Substitutions in a nanobody against a YtzH-like protein

The starting design was a nanobody modelled against a mainly helical surface of a YtzH-like family protein from Bacillaceae. All structures, and every gain, loss or lack of change described here, are computational estimates rather than measurements.

Target: MSLTHNNQVQLLEDILNNHLEDCCGTVSECQQLERLVQSLLGNQAIPEQMQPLLENIYAYCQEGCQSNDLNNHIHSNQEQLSQWVGEIDTYSALL

Starting design: QVQLVESGGGLVQAGGSLRLSCAASGYTSDIAIMGWFRQAPGKEREGVAAMDWPSGFTLYADSVKGRFTISRDKGKNTVYLQMDSLKPEDTATYYCAAARSGSPRGEFDQWGQGTQVTVSS

The predicted pose of the binder on its target:
Amino acid sequence: MSLTHNNQVQLLEDILNNHLEDCCGTVSECQQLERLVQSLLGNQAIPEQMQPLLENIYAYCQEGCQSNDLNNHIHSNQEQLSQWVGEIDTYSALL
Amino acid sequence: QVQLVESGGGLVQAGGSLRLSCAASGYTSDIAIMGWFRQAPGKEREGVAAMDWPSGFTLYADSVKGRFTISRDKGKNTVYLQMDSLKPEDTATYYCAAARSGSPRGEFDQWGQGTQVTVSS
């Protein structure tokens, strides 16, 4: 497994944790997250089991980038963010 | 603390099946991830399968995907590993592991003593 996509997964988790802990973010962070997830979706080294998780995060990013109230978007998705972080942790634990 | 007890290992012919069990006891409310690892002699311990405990999300190592299935009985705090189409290269000591909530990046901090699986050709 390449160190590059492991680093990308760690960055993804860090950004999601920031949204979870702070209940706020920026459009720039949302755009970074969207690009990161798109990169991971195209990477064949990522297990197929991660595909639905990444697709859900991608949709979250797209909604956030287009939102008039990003902080409300983050707040409204706290349960989902917590679940995604846990599933990313499960990926990391298997490495 | 959490205590993990594995069972179900043994000797089996290639192509055969085994089912491993791991019962968790003690302070189990903090369990976030349950997983199975294995270590063959002279090799490093490697991940086999893992499950996010609240959601049931699962992942497998490429070498076992399609042959092994991780499952759970949440009421019994028990995780299982169904091993089908076993190959001699699956021979190893299999360990149950748990990560508690708050462990960074799902690091496992609780380990069982292991159960031996031997697959003869």
């Amino acid at each position: 497994m390449s160190l590059t996509h492991n680093n990308q997964v760690q960055l993804l988790e860090d950004i999601l944790n920031n949204h979870l802990e702070d209940c706020c973010g920026t459009v720039s962070e949302c755009q970074q997250l969207e690009r990161l997830v798109q990169s991971l979706l195209g990477n064949q080294a990522i297990p197929e089991q991660m595909q639905p998780l990444l697709e859900n995060i991608y949709a979250y990013c797209q909604e956030g980038c287009q939102s008039n109230d990003l902080n409300n978007h983050i707040h409204s998705n706290q349960e989902q963010l917590s679940q995604w972080v846990g599933e990313i942790d499960t990926y990391s634990a298997l490495l | 603390q959490v205590q993990l007890v594995e069972s179900g290992g043994g000797l089996v012919q290639a192509g055969g099946s085994l089912r491993l069990s791991c019962a968790a006891s003690g302070y189990t409310s903090d369990i976030a991830i349950m997983g199975w690892f294995r270590q063959a002699p002279g090799k490093e311990r490697e991940g086999v399968a893992a499950m996010d405990w609240p959601s049931g999300f699962t992942l497998y190592a490429d070498s076992v995907k399609g042959r092994f299935t991780i499952s759970r009985d949440k009421g019994k705090n028990t995780v299982y590993l169904q091993m089908d189409s076993l190959k001699p290269e699956d021979t190893a000591t299999y360990y149950c592991a748990a990560a508690r909530s708050g462990s960074p990046r799902g690091e496992f901090d609780q380990w069982g003593q292991g159960t031996q699986v031997t697959v003869s050709s």

Numbering is sequential along each chain, rather than by an antibody scheme. CDR2 made most of the contacts: F57 and L59 lay against a patch including target Q49, M50 and T90, while S55 touched target Q83 and hydrogen-bonded to E87. In CDR1, I33 met target D89 and T90. In CDR3, R105 reached target Q10 and D14, and F108 rested on target A93. Framework K65 formed a salt bridge with target E48. Each candidate carried one substitution in the parent sequence, meaning the best design up to that point.

(1) G106→M added a long side chain to a CDR3 glycine that grazed target D89 and A93. The computed result was weaker binding. Methionine packed against D89, but binder S55 lost its contacts with target Q83 and E87, and binder R105 lost its salt bridge. The added bulk may have displaced these polar partners.

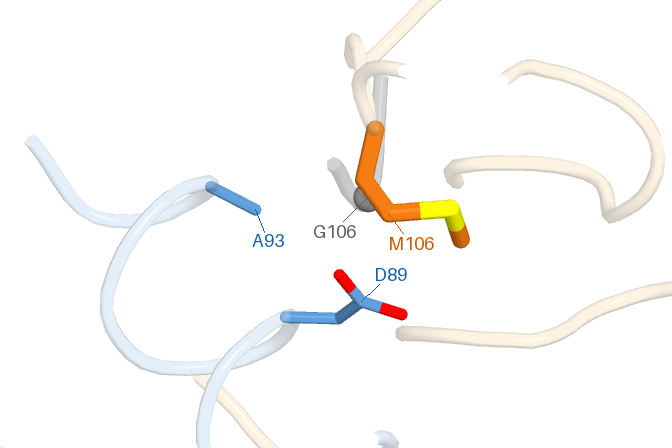
G106→M beside target D89 and A93, with the old side chain gray, the new one orange and target residues blue. Only one of the repeated predictions is pictured each time, with dashes for its possible hydrogen bonds; the discussion ignores those that don't recur across predictions.

(2) G106→T placed a short, branched residue at the same site near target D89 and A93. It was predicted to leave binding about unchanged. Threonine packed against D89, while binder F57 lost only its contact with target Q49. The site apparently tolerated a small side chain without rewarding it.

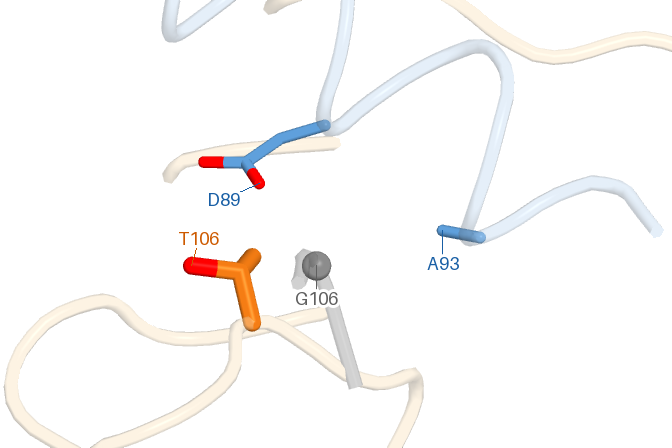
G106→T with target D89 and A93.

(3) R105→G removed the arginine that packed against target Q10 and formed a salt bridge with D14. This variant was predicted to be a far weaker binder than the parent sequence. No reliable binding arrangement emerged, suggesting that the charge pair helped anchor CDR3.

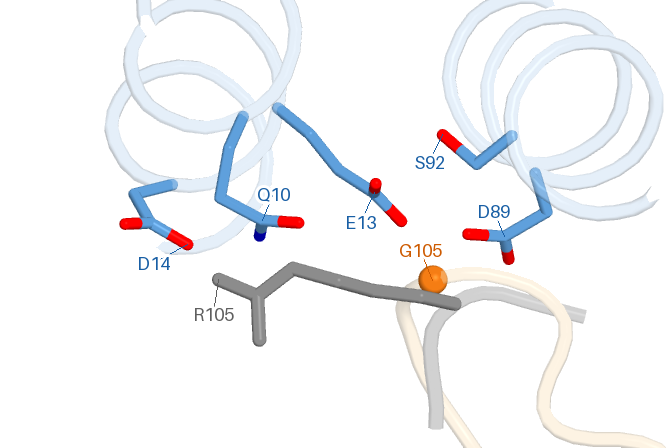
R105→G with target Q10, E13, D14, D89 and S92.

(4) F57→Y added a hydroxyl to the CDR2 ring that lay against target Q49, M50, E87 and T90. The predicted effect was weaker binding. Tyrosine kept only E87 and T90. Binder Y60 and K65 gained contacts with target Q49, but binder I33, S55 and L59 each lost one elsewhere. The hydroxyl may have fitted poorly beside the nonpolar M50, shifting the loop.

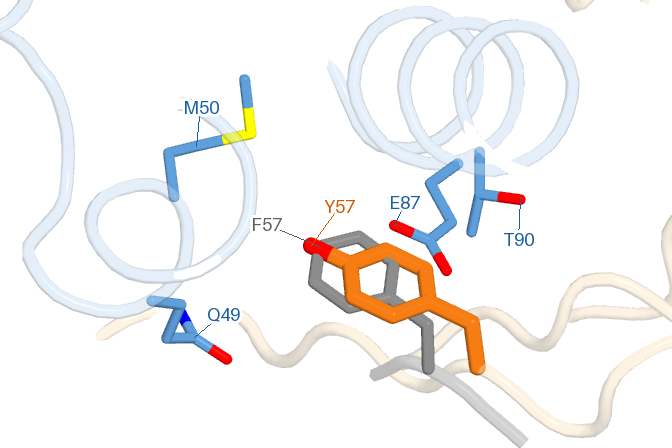
F57→Y with target Q49, M50, E87 and T90.

(5) A32→S changed a CDR1 residue with no persistent target contact. Computed binding was essentially unaltered. Serine made no persistent contact either, so its hydroxyl presumably had little to act on.

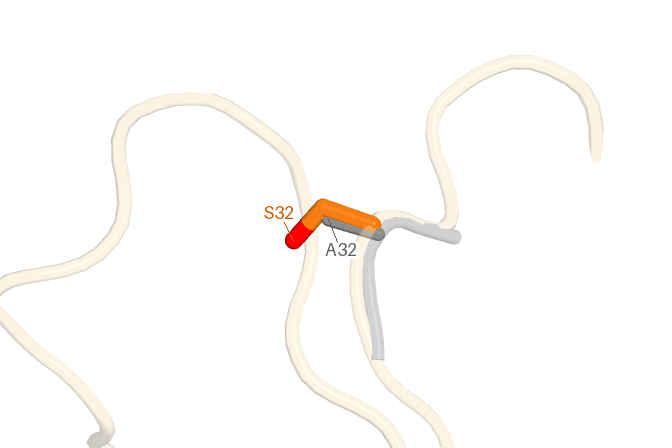
A32→S, with no target residue close enough to be drawn.

(6) R105→I exchanged the partner of target Q10 and D14 for a branched hydrocarbon. It was predicted to weaken binding greatly, and the nanobody could not be placed with confidence. Isoleucine lacks arginine's reach and charge, and probably could not hold this acidic site.

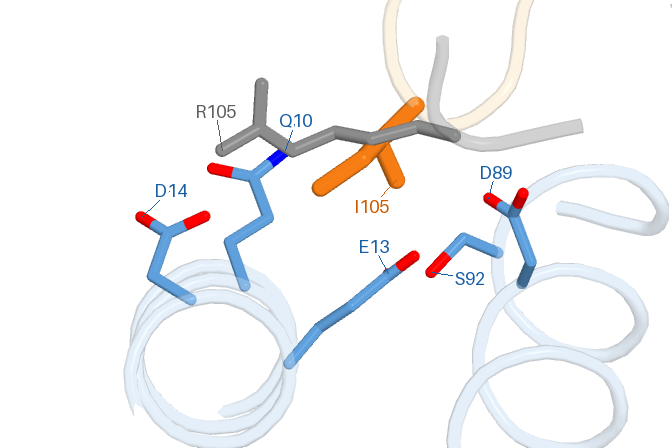
R105→I with target Q10, E13, D14, D89 and S92.

(7) F108→E introduced a negative charge where a CDR3 ring had rested on target A93. The variant was modelled as the weaker binder. Glutamate found no steady partner. Binder I33 moved from target T90 to A93 and binder Y60 and K65 picked up target Q49, while binder S55 lost its contacts. A carboxylate plausibly suited neither the alanine nor the generally acidic surface.

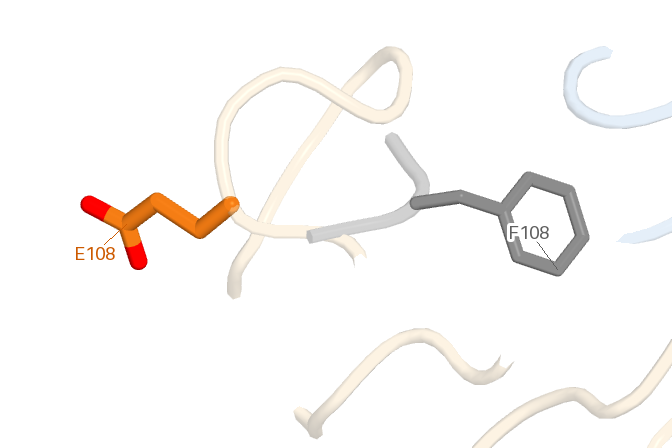
F108→E, with the old binder laid onto the new pose and no target residue close enough to be drawn.

(8) F57→G deleted the ring spanning target Q49, M50, E87 and T90. The expected effect was much weaker binding. The model found no dependable pose, consistent with the loss of a central packing surface.

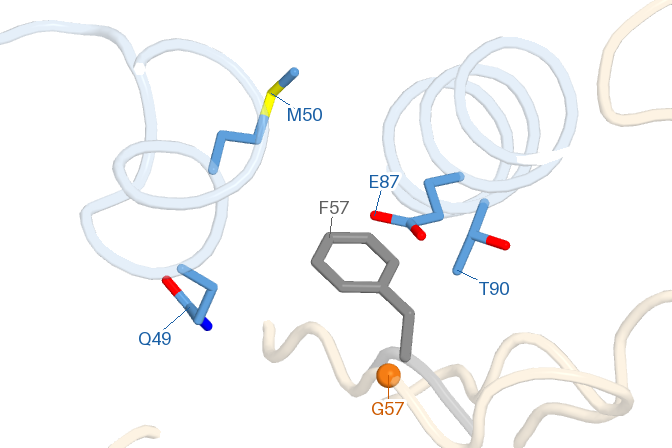
F57→G with target Q49, M50, E87 and T90.

(9) A50→Y enlarged a CDR2 residue that lightly brushed target T90 and L94. Computed binding was far weaker, and the position of the nanobody became uncertain. There was probably too little room for a ring between the two proteins here.

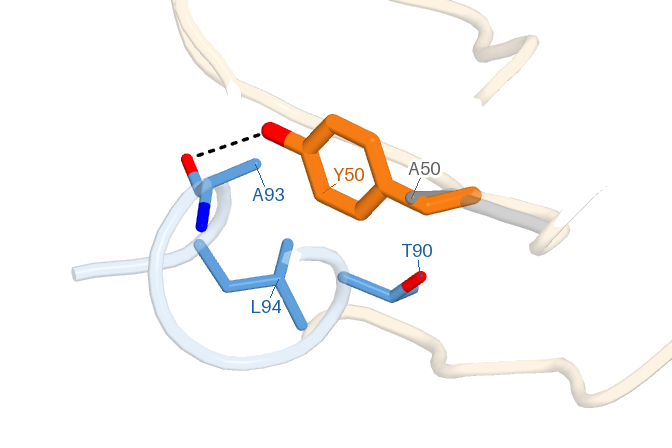
A50→Y with target T90, A93 and L94.

(10) F57→H put a smaller, polar ring in place of the one contacting target Q49, M50, E87 and T90. This was predicted to weaken binding sharply, with no convincing pose. Aromatic character alone seemed insufficient, and phenylalanine's size and nonpolar face probably both mattered.

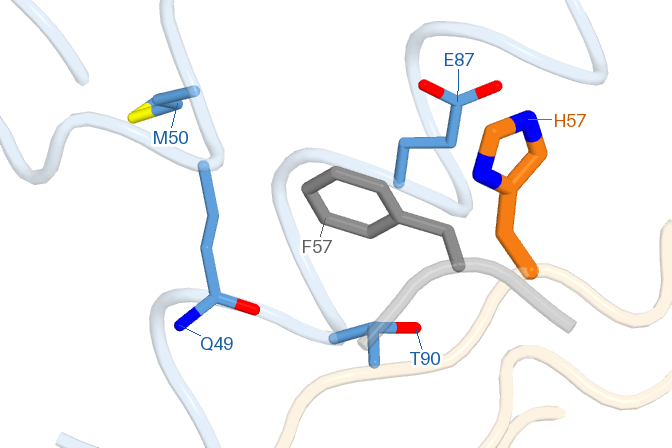
F57→H with target Q49, M50, E87 and T90.

(11) F57→I offered an aliphatic side chain to the same target patch of Q49, M50, E87 and T90. The variant was expected to be a much weaker binder than the parent sequence. It too lacked a reliable pose, suggesting that hydrophobicity could not stand in for the flat shape of the ring.

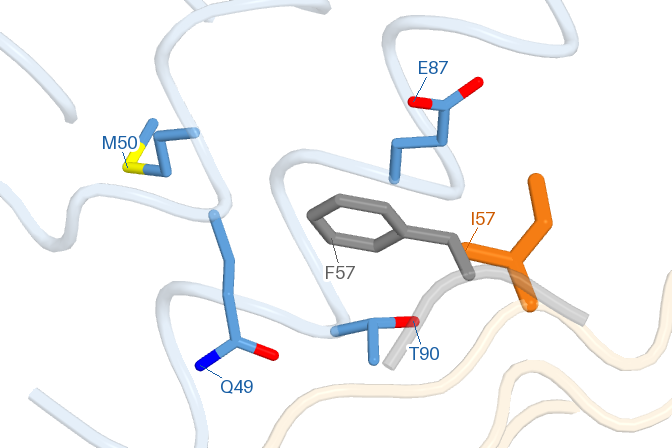
F57→I with target Q49, M50, E87 and T90.

(12) A50→N placed a polar amide at the position bordering target T90 and L94. The predicted effect was weaker binding, though by less than with tyrosine. Again no pose was well supported. Both results fitted a tight space best left to a small side chain.

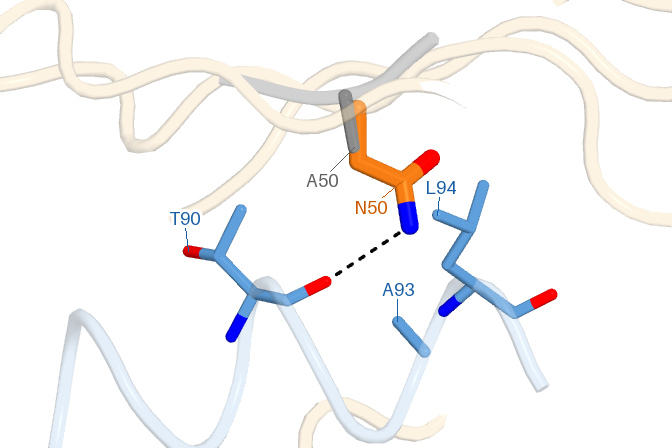
A50→N with target T90, A93 and L94.

(13) L59→G removed the CDR2 leucine that packed against target P47, Q49, M50, T90 and Y91. Computed binding was weaker. Glycine only skimmed target Q49, T90 and L94, binder I33 lost target T90, and binder S55 lost its contacts. Leucine probably filled this partly nonpolar patch and steadied its neighbours.

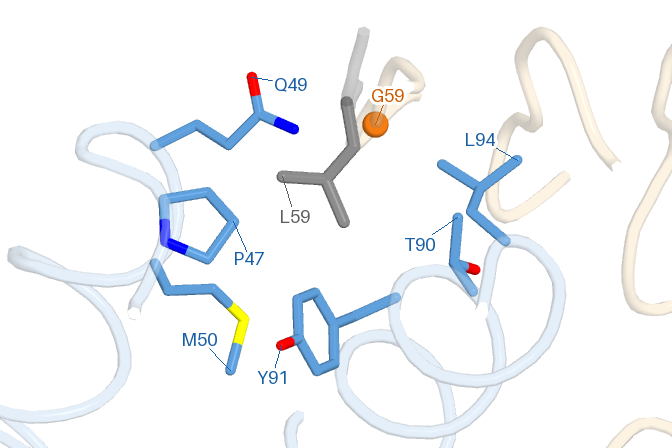
L59→G with target P47, Q49, M50, T90, Y91 and L94.

(14) D52→G stripped the side chain from a CDR2 residue in marginal contact with target G86, E87 and T90. It was predicted to weaken binding, and no trustworthy pose remained. Those faint contacts did not explain the loss, although glycine may have loosened the loop.

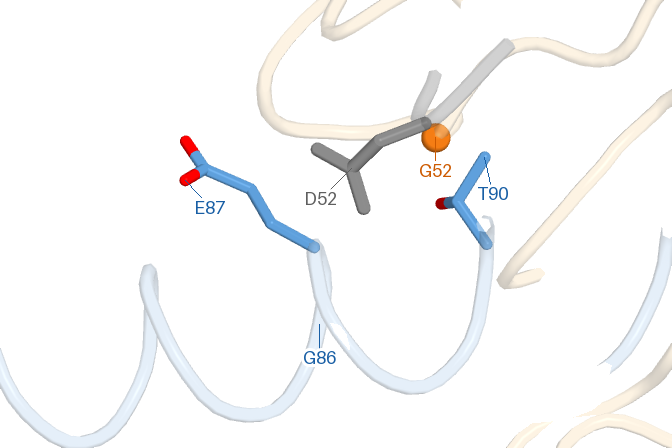
D52→G with target G86, E87 and T90.

(15) F108→M replaced the ring on target A93 with a flexible, nonpolar chain. The variant was modelled as the stronger binder and became the parent sequence. Methionine made only slight contact with A93, so direct packing did not account for the gain. It may have let CDR3 settle more comfortably.

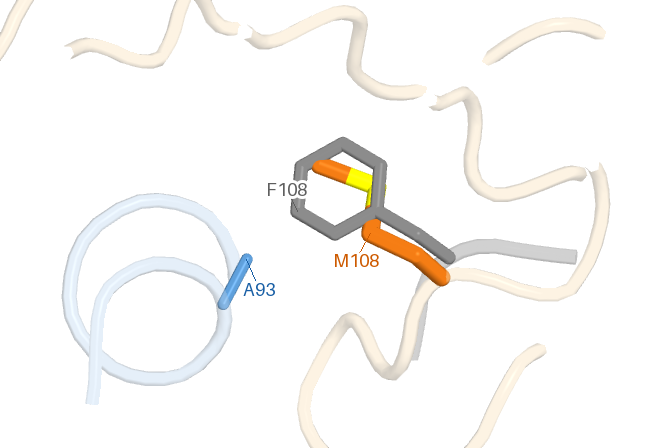
F108→M with target A93.

(16) R105→Y was made in the new M108 parent sequence, where the arginine touched target Q10 and formed salt bridges with both E13 and D14. Binding was expected to be neither stronger nor weaker. The nanobody adopted a different pose, however, with tyrosine against target Q8, L11, Q32, R35 and L36. The ring appeared to offset the lost charge pairs by finding another surface, and the substitution was not retained.

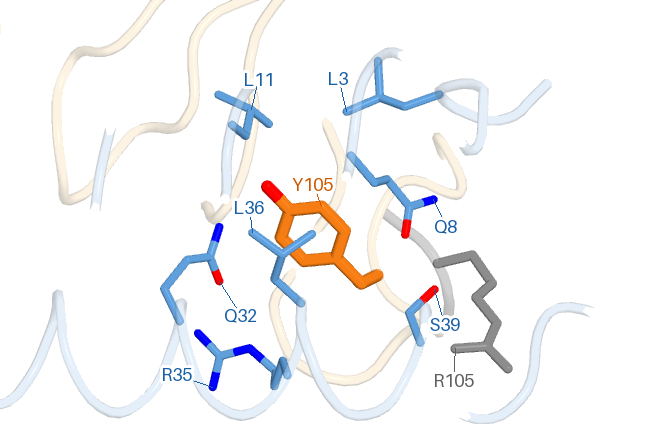
R105→Y, with the old binder laid onto the new pose, beside target L3, Q8, L11, Q32, R35, L36 and S39.

(17) F57→S put a small polar residue in place of the ring on target Q49, M50, E87 and T90. Computed binding was weaker. Serine merely grazed E87, and binder A50 lost its packing on target L94, although the backbone of binder Y60 gained a hydrogen bond to target Q49. Lost ring packing was the likely cause. The drop was milder than for glycine, histidine or isoleucine, but those had a different parent sequence.

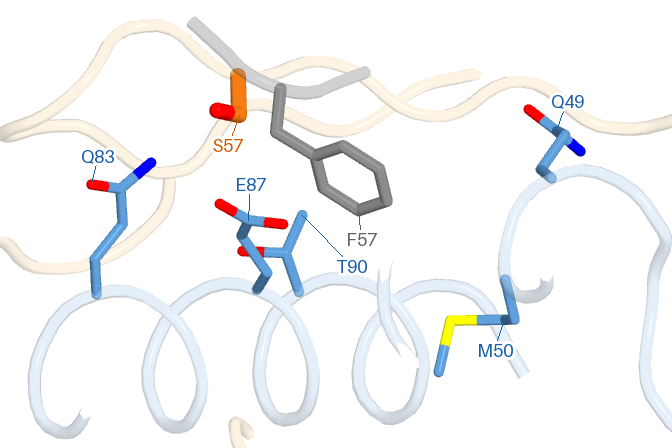
F57→S with target Q49, M50, Q83, E87 and T90.

(18) D52→Y replaced an aspartate that, in this parent sequence, made a backbone hydrogen bond with target T90. It was predicted to strengthen binding and was carried forward alongside M108. Tyrosine packed against target Q83, G86 and E87. Because G86 has no side chain, it probably left room for a ring to lie on the helix. Removing a negative charge near E87 may have helped, but had not sufficed with glycine.

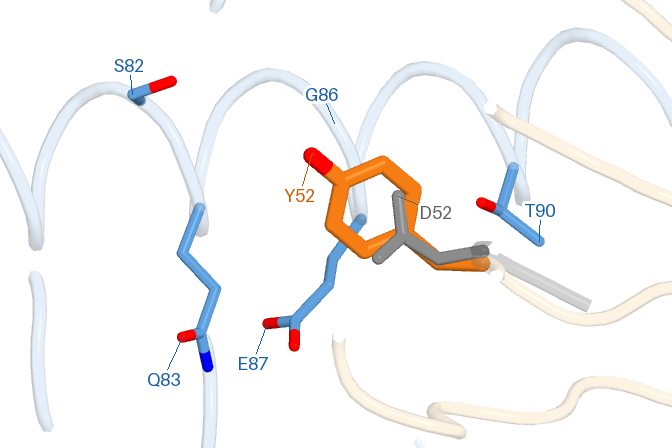
D52→Y with target S82, Q83, G86, E87 and T90.

(19) Y52→I exchanged the new ring on target Q83, G86 and E87 for a shorter, branched side chain. The variant was predicted to be a far weaker binder than the parent sequence. Isoleucine kept G86 and E87 but missed Q83. Binder S55 lost its contacts and binder I33 lost target T90, while binder Y60 and K65 gained target Q49. Tyrosine's reach and flat face therefore seemed to matter more than hydrophobicity alone.

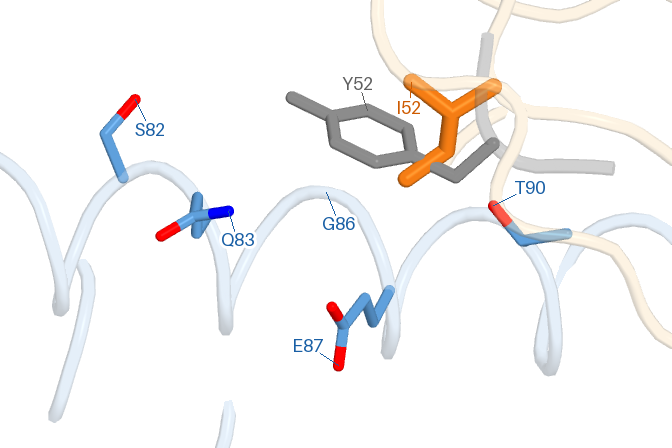
Y52→I with target S82, Q83, G86, E87 and T90.

The best design overall was candidate 18, carrying F108→M and D52→Y. It was predicted to bind far better than the starting design, with moderate confidence in the modelled interface.

Final design: QVQLVESGGGLVQAGGSLRLSCAASGYTSDIAIMGWFRQAPGKEREGVAAMYWPSGFTLYADSVKGRFTISRDKGKNTVYLQMDSLKPEDTATYYCAAARSGSPRGEMDQWGQGTQVTVSS

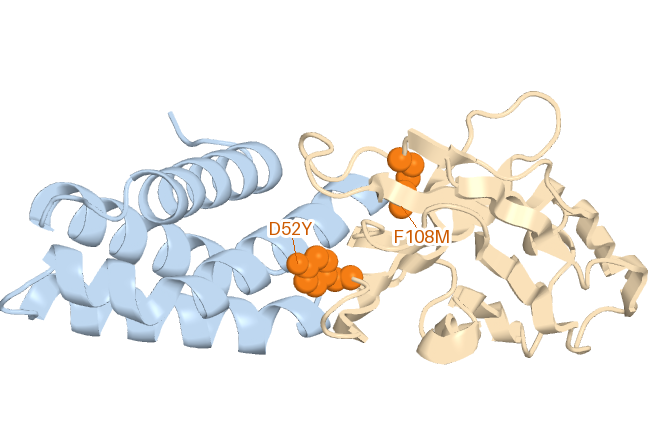
The final complex, with the target pale blue, the binder pale orange and side chains that differ from the start as orange spheres.

The predictions favored a binder that covered the target helix from Q83 to Y91 and the adjoining P47–M50 patch, chiefly through CDR2. They favored tyrosine at binder position 52 over target G86, phenylalanine at 57 against target M50 and T90, and leucine at 59 reaching target P47 and Y91. Arginine at binder position 105 supported this pose by pairing with target E13 and D14. Binder I33 and S55 were never varied, but the hydrogen bond from S55 to target E87 disappeared in several candidates predicted to be weaker. Methionine was preferred at binder position 108, despite making little contact.

The predictions disfavored every replacement tried for F57, enlargement of A50, glycine at 52, 59 or 105, isoleucine at 52 or 105, methionine at 106 and glutamate at 108. Extra contacts with target Q49 did not compensate when the central packing was disturbed.